Student: The target is the sugar-specific transcriptional regulator TrmB from Haloferacales: MELNELLSECSSDGGKLVLMYLHRVGTATIDQLASVLDFQISKTYSVVSALEEKGLICKLEHTAQERYTLKQVSL

The starting binder is a nanobody: DVQLQASGGGSVQAGGSLRLSCVASQNISLLIVLGWYRQVPGSQRERVALIVESVSDYAGSVEGRFTISRDNAKNSIYLQMNNLKPEDSAVYYCRAVSADEYWGQGTQVTVSS

Backbone model:
Amino acid sequence: MELNELLSECSSDGGKLVLMYLHRVGTATIDQLASVLDFQISKTYSVVSALEEKGLICKLEHTAQERYTLKQVSL
Amino acid sequence: DVQLQASGGGSVQAGGSLRLSCVASQNISLLIVLGWYRQVPGSQRERVALIVESVSDYAGSVEGRFTISRDNAKNSIYLQMNNLKPEDSAVYYCRAVSADEYWGQGTQVTVSS
């Protein structure tokens, strides 16, 4: 899914900021997102959870900390 | 080692407008998160606006009145402030984040009733 399509499926400004940041840096943890976007940690969890529930971001399983990345673009 | 130089503050009557500028010493295309914050003496610095690429977000108290923008060719970040209120009086700081976090020196905005 192209970045524009991901943004169009996201209704919150906080979610769009997370998508744009992940597009720029690849992966991030909850703590990194909260720090760079200046979100409270609880807001960050809520935003990330909503994006994951919509399938717009994915959790990377084999890391010491939970890292998130954009949904893989399908063929 | 990015240096940010903020300017454009001043005194204005309520209902007026100001445009803040922040010039970076390096290409702002290399900076990821750009923003404006403000602080009243005795209070914590508060977020006013952020921009990542083309996506922006605003504090509720300024939504619809302030606009953050960037001009990569001029290495500049702007805050257009319309319909100013006495509550908007503060020192405004620009912020930029890449691998490190950078802050401007601040510019004073004073809105009189």

How does it sit?

Tutor: The structures and binding effects here are all computed, not measured. Numbering is sequential along each chain. The binder's CDR1 meets target Tyr21 and Arg24, while CDR2 covers target Leu17 and Met20 on the same helix. CDR3 reaches target Ser35 and Val36, and framework residues Tyr37 and Arg47 hydrogen-bond to the target around Asp38.

Student: Taking this as the incumbent, the best design so far, what about asparagine in place of Leu31 and threonine in place of Ser54? The old residues only graze target Arg24 and Met20, respectively.

Tutor: Predicted affinity is lower. Both new side chains remain peripheral, so the contacts do not explain the loss.

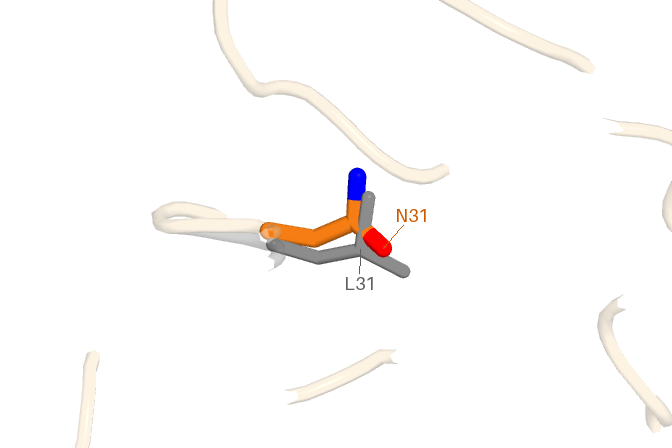
Asparagine in place of Leu31, old side chain gray and new orange, with no target residue (blue in other close-ups) near enough to draw. These views use one predicted model apiece and draw its polar contacts as dashes; a bond that most other predictions lack is treated as absent in the text.

Student: Next come valine in place of Ile32 and methionine in place of Arg95. In CDR1, Ile32 rests against target Tyr21 and Arg24; in CDR3, Arg95 hydrogen-bonds to the backbone of target Ser35 and Val36.

Tutor: Predicted binding is reduced. Val32 keeps its partners and adds target Val25, but the pose shifts and several contacts elsewhere disappear. Methionine cannot donate arginine's hydrogen bonds, which may loosen an anchor.

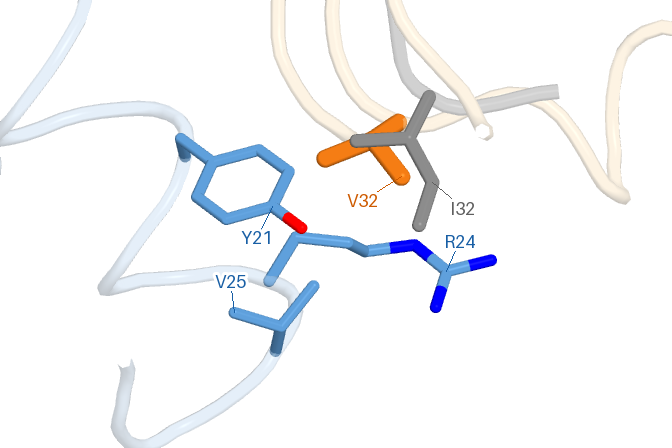
Valine in place of Ile32, with target Tyr21, Arg24 and Val25.

Student: What about aspartate in place of Leu30, arginine in place of Ile32, threonine in place of Ser56 and tyrosine in place of Val97? Leu30 and Ser56 brush target Arg24 and Asp13, Ile32 meets target Tyr21 and Arg24, and Val97 touches target Val36.

Tutor: Predicted affinity falls steeply, and no reliable pose emerges. Arg32 might be repelled by target Arg24, but four simultaneous substitutions obscure the cause.

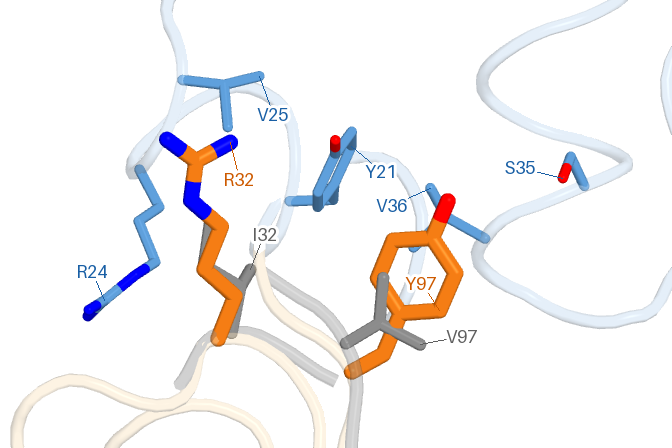
Arginine in place of Ile32 and tyrosine in place of Val97, with target Tyr21, Arg24 and Val36.

Student: And glutamate in place of Leu30, at the fringe near target Arg24, with serine in place of Arg95, which bonds to the target's backbone?

Tutor: The pair is predicted to diminish binding. Glu30 forms no salt bridge with target Arg24, and Ser95 has no lasting contact. Serine is probably too short to reach the backbone carbonyls.

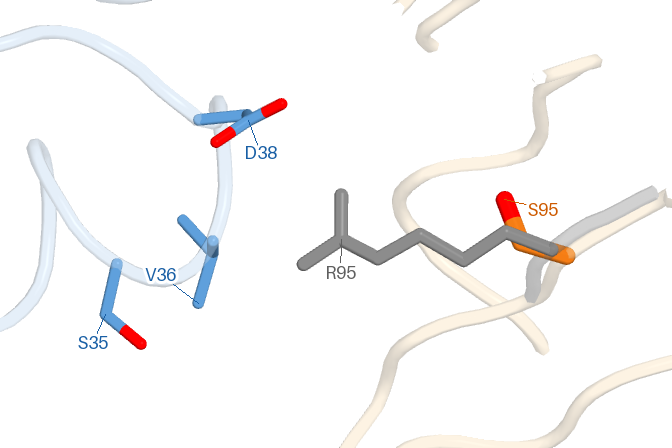
Serine in place of Arg95, with target Ser35, Val36 and Asp38.

Student: How about tyrosine in place of Leu30 and leucine in place of Val52? Leu30 skims target Arg24, while Val52, in CDR2, lies against target Leu17 and Met20.

Tutor: Predicted affinity is much lower. Tyr30 stays marginal, and Leu52 gains target Tyr21 but loses Leu17. Leucine branches farther from the backbone than valine and may fit this surface poorly, though tyrosine could also contribute.

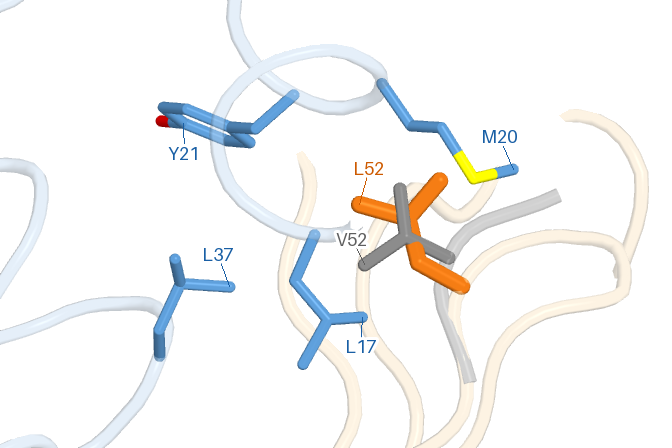
Leucine in place of Val52, with target Leu17, Met20 and Tyr21.

Student: Another trial puts tyrosine in place of Leu31, glutamate in place of Ser54, phenylalanine in place of Val55 and tryptophan in place of Val97. The first two positions hardly meet the target; Val55 contacts target Lys16, Leu17 and Met20, and Val97 target Val36.

Tutor: This is expected to reduce affinity greatly. Phe55 reaches target Leu7 but gives up Leu17, Trp97 adds target Tyr21, and Glu54 makes no stable contact. The rings find new partners, but perhaps at the expense of a close fit.

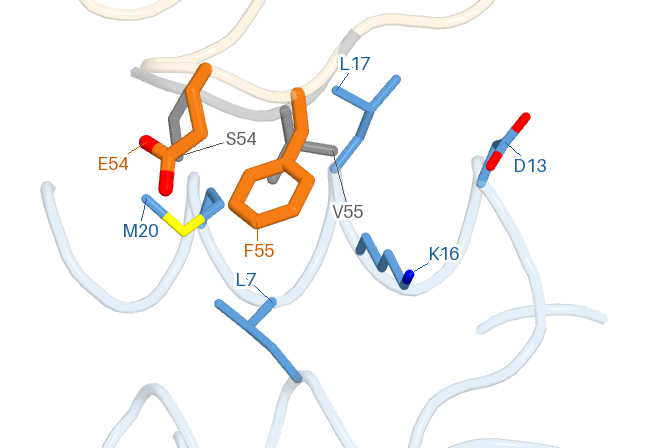
Phenylalanine in place of Val55 and glutamate in place of Ser54, with target Leu7, Lys16, Leu17 and Met20.

Student: What follows from glutamine in place of Leu30, on the edge by target Arg24, and leucine in place of Arg95, the partner of target Ser35 and Val36?

Tutor: Predicted binding is sharply reduced, with no trustworthy placement of the binder. Leucine's side chain offers nothing to backbone carbonyls, a plausible cause.

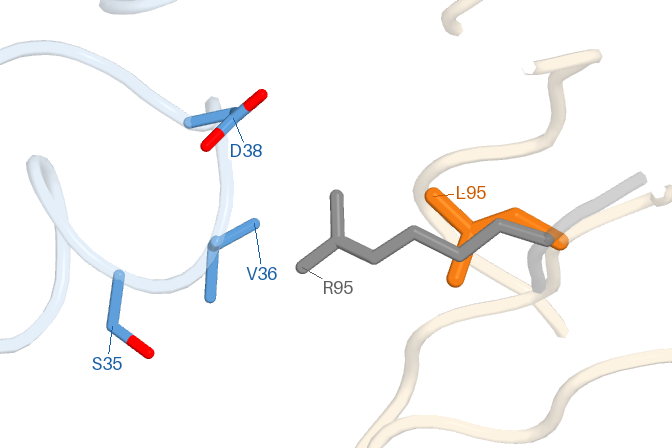
Leucine in place of Arg95, with target Ser35, Val36 and Asp38.

Student: What about asparagine in place of Ser56 and glutamate in place of Asp57? In CDR2, Ser56 grazes target Asp13, while Asp57 presses against target Leu17 and the like-charged Asp13.

Tutor: Predicted binding is essentially unchanged, so the incumbent stays. Asn56 remains peripheral. Glu57 gains a salt bridge to target Lys43 and a hydrogen bond to the backbone of target Gly14. The cost of ordering and desolvating a longer acidic side chain may cancel those gains.

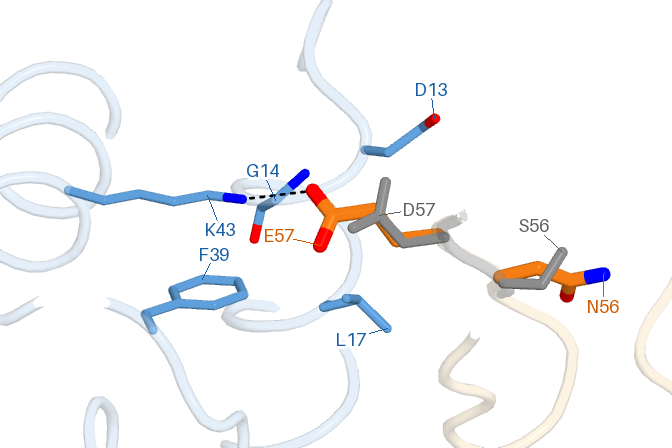
Glutamate in place of Asp57 and asparagine in place of Ser56, with target Asp13, Gly14 and Lys43.

Student: Now take leucine in place of Ile32, isoleucine in place of Leu50, asparagine in place of Val52 and isoleucine in place of Arg95. The old residues meet, in order, target Tyr21 and Arg24, Leu37, Leu17 and Met20, and the Ser35 and Val36 backbone.

Tutor: Predicted affinity drops a long way, and the pose becomes uncertain. Asparagine brings a polar group to a greasy patch while position 95 loses its hydrogen-bond donors; either could matter.

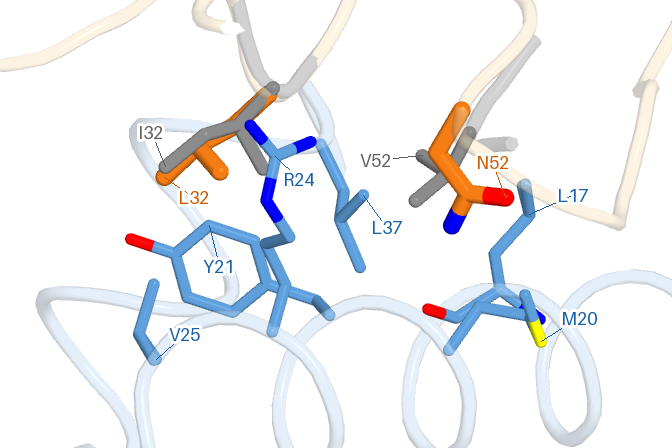
Leucine in place of Ile32 and asparagine in place of Val52, laid onto the incumbent's pose, with target Leu17, Met20, Tyr21 and Arg24.

Student: And phenylalanine in place of Leu30, isoleucine in place of Val33, threonine in place of Ser54 and histidine in place of Arg95? Leu30 and Ser54 are peripheral, Val33 nestles against target Tyr21, Val36 and Leu37, and Arg95 holds the target's backbone.

Tutor: These are predicted to diminish binding severely, leaving no dependable pose. Histidine lacks arginine's reach, and isoleucine might crowd position 33, but neither is tested alone.

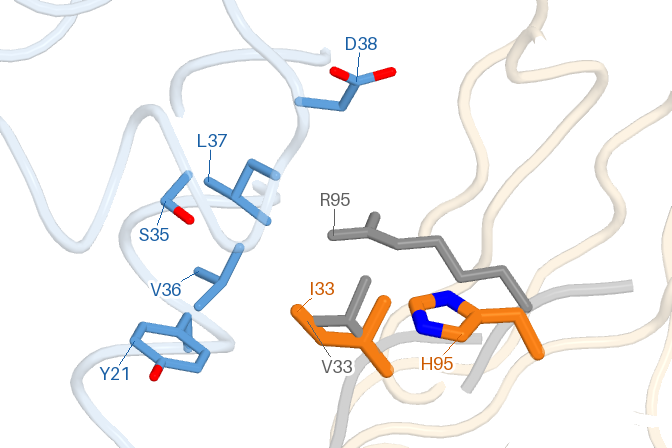
Isoleucine in place of Val33 and histidine in place of Arg95, with target Tyr21, Ser35, Val36 and Leu37.

Student: What of tyrosine in place of Ser54, which skims target Met20, and tryptophan in place of Val55, which lies on target Lys16, Leu17 and Met20?

Tutor: Predicted affinity falls. Trp55 keeps the same partners, and Tyr54 finds none. The contacts give no clear reason, though both trials with a ring at 55 suggest that bulk is unhelpful there.

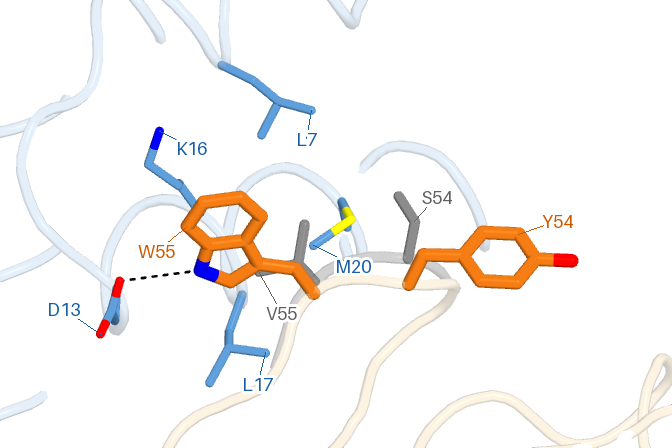
Tryptophan in place of Val55 and tyrosine in place of Ser54, with target Lys16, Leu17 and Met20.

Student: How about methionine in place of Ser29 and phenylalanine in place of Leu50? Ser29's backbone hydrogen-bonds to target Arg24, and Leu50 leans on target Leu37.

Tutor: The pair is expected to reduce affinity. Met29 keeps the bond, which needs no particular side chain. Phe50 retains target Leu37 and also meets Asp38, whose charge may make a poor neighbour for the ring.

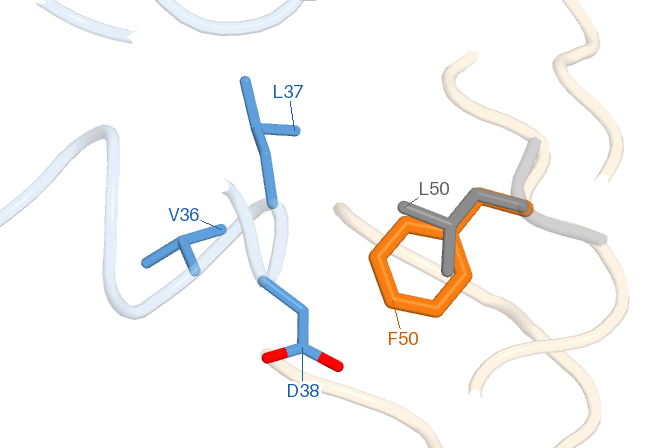
Phenylalanine in place of Leu50, with target Val36, Leu37 and Asp38.

Student: Consider methionine in place of Ile32, asparagine in place of Glu53, valine in place of Ser56 and lysine in place of Arg95. Ile32 touches target Tyr21 and Arg24, Glu53 touches target Met20 and forms a salt bridge with Arg24, Ser56 brushes target Asp13, and Arg95 bonds to the target's backbone.

Tutor: Predicted affinity is far lower, and the binder cannot be placed with confidence. Asparagine removes the bridging charge, and lysine lacks arginine's broad array of donors. Both may contribute.

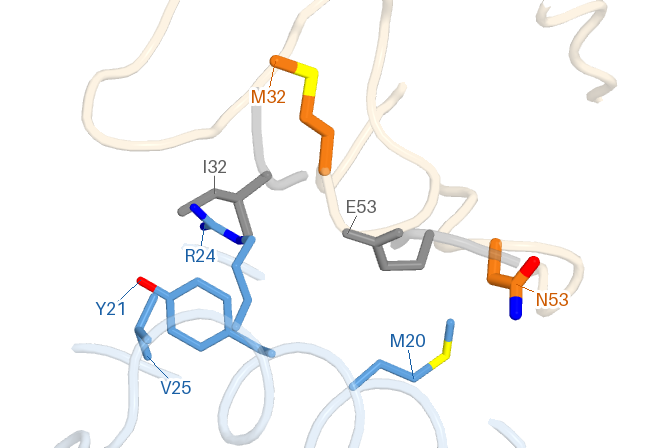
Asparagine in place of Glu53 and methionine in place of Ile32, with target Met20, Tyr21 and Arg24.

Student: What about glycine in place of Asp57 and glycine in place of Ser98? Asp57 sits against target Asp13 and Leu17, while Ser98, in CDR3, has no regular partner.

Tutor: Predicted binding is improved, and both substitutions enter the new incumbent. Gly57 only grazes those target residues, Gly98 makes no lasting contact, and binder Arg47 now rests on target Phe39. Removing a negative charge beside target Asp13 probably helps, which fits glutamate bringing no benefit, though Gly98 may share the credit.

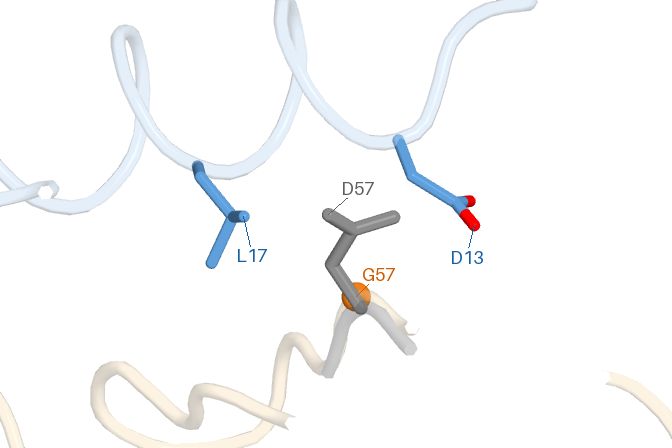
Glycine in place of Asp57, with target Asp13 and Leu17.

Student: On that incumbent, what about leucine in place of Ile28, isoleucine in place of Val52, threonine in place of Ser56 and glycine in place of Asp100? Val52 contacts target Leu17 and Met20, Ser56 brushes target Asp13 and Leu17, and the others have no steady partner.

Tutor: Predicted affinity rises, and all four are carried forward. Ile52 adds target Tyr21 while keeping Met20 and, unlike leucine, Leu17. Binder Glu53 lies closer along target Arg24, although binder Val33 loses target Leu37. Isoleucine extends valine while preserving its branching, a likely benefit, but the other substitutions could contribute despite making little or no contact.

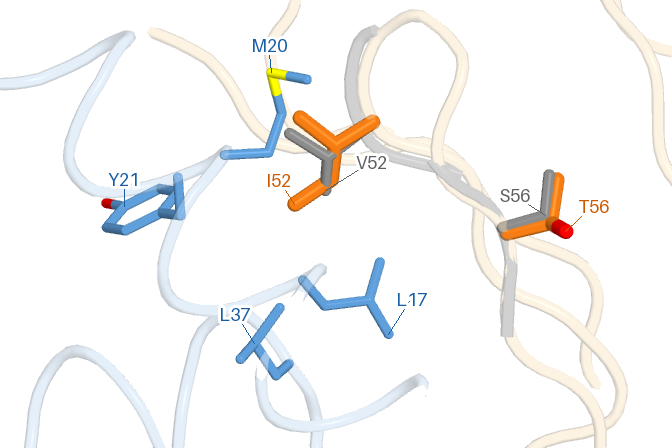
Isoleucine in place of Val52 and threonine in place of Ser56, with target Leu17, Met20 and Tyr21.

Student: And leucine in place of Glu53, with proline in place of Thr56? Glu53 lies against target Met20 and Arg24, pairing with the latter's charge; Thr56 skims target Asp13.

Tutor: Predicted binding is greatly reduced, with no credible pose. Leucine cannot form the salt bridge, and proline may distort CDR2.

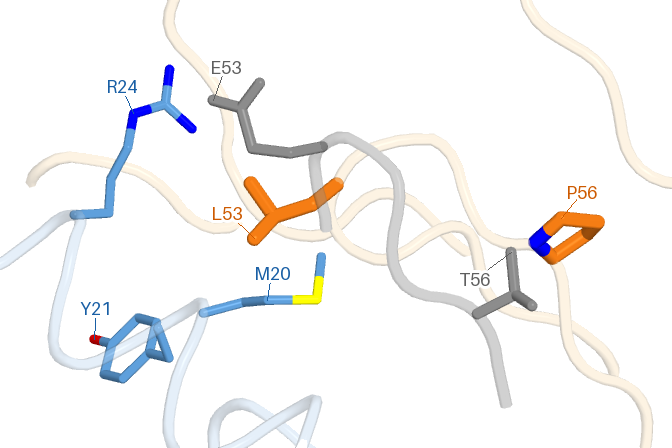
Leucine in place of Glu53 and proline in place of Thr56, with target Met20, Tyr21 and Arg24.

Student: What about threonine in place of Leu50 and histidine in place of Ile52? Leu50 now touches target Leu17 and Leu37, and Ile52 target Leu17, Met20 and Tyr21.

Tutor: Predicted affinity plunges, and the pose is unresolved. Both side chains are more polar and probably cover this hydrophobic patch poorly.

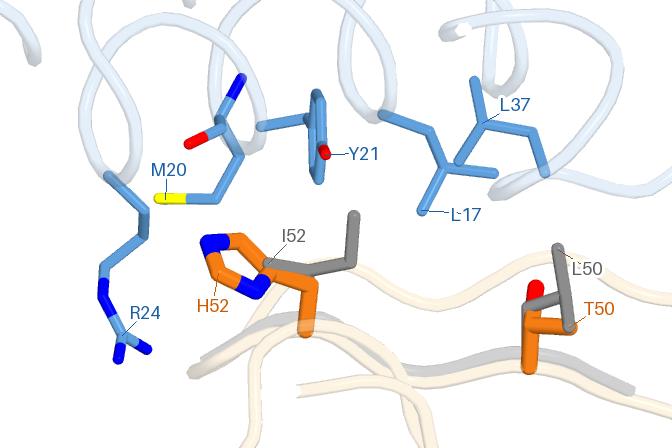
Histidine in place of Ile52 and threonine in place of Leu50, laid onto the incumbent's pose, with target Leu17, Met20, Tyr21 and Leu37.

Student: Which design is best overall?

Tutor: The incumbent carrying Leu28, Ile52, Thr56, Gly57, Gly98 and Gly100. Its predicted affinity is far higher than the starting design's, and its interface is modelled with confidence: DVQLQASGGGSVQAGGSLRLSCVASQNLSLLIVLGWYRQVPGSQRERVALIIESVTGYAGSVEGRFTISRDNAKNSIYLQMNNLKPEDSAVYYCRAVGAGEYWGQGTQVTVSS

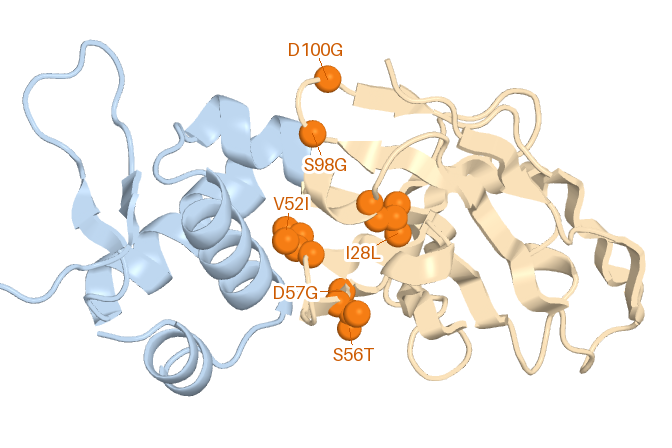
The final complex, with the target pale blue, the binder pale orange and the side chains that differ from the start as orange spheres.

Student: So what does this target want from a binder?

Tutor: The predictions favor compact aliphatic side chains over target Leu17, Met20, Tyr21, Val36 and Leu37, supplied by binder Ile32, Val33, Leu50, Ile52 and Val55. Around these, they favor binder Glu53 pairing with target Arg24, and binder Arg95 bonding to the backbone of target Ser35 and Val36. Framework Tyr37 and Arg47 complete the interface at target Asp38 and Phe39, and glycine at binder position 57 appears preferable to an acid beside target Asp13.

Avoid rings at binder positions 50 and 55, leucine or polar residues at 52, and losing Glu53 or Arg95. Every trial combines substitutions, so these preferences are inferences from recurring patterns and modelled contacts.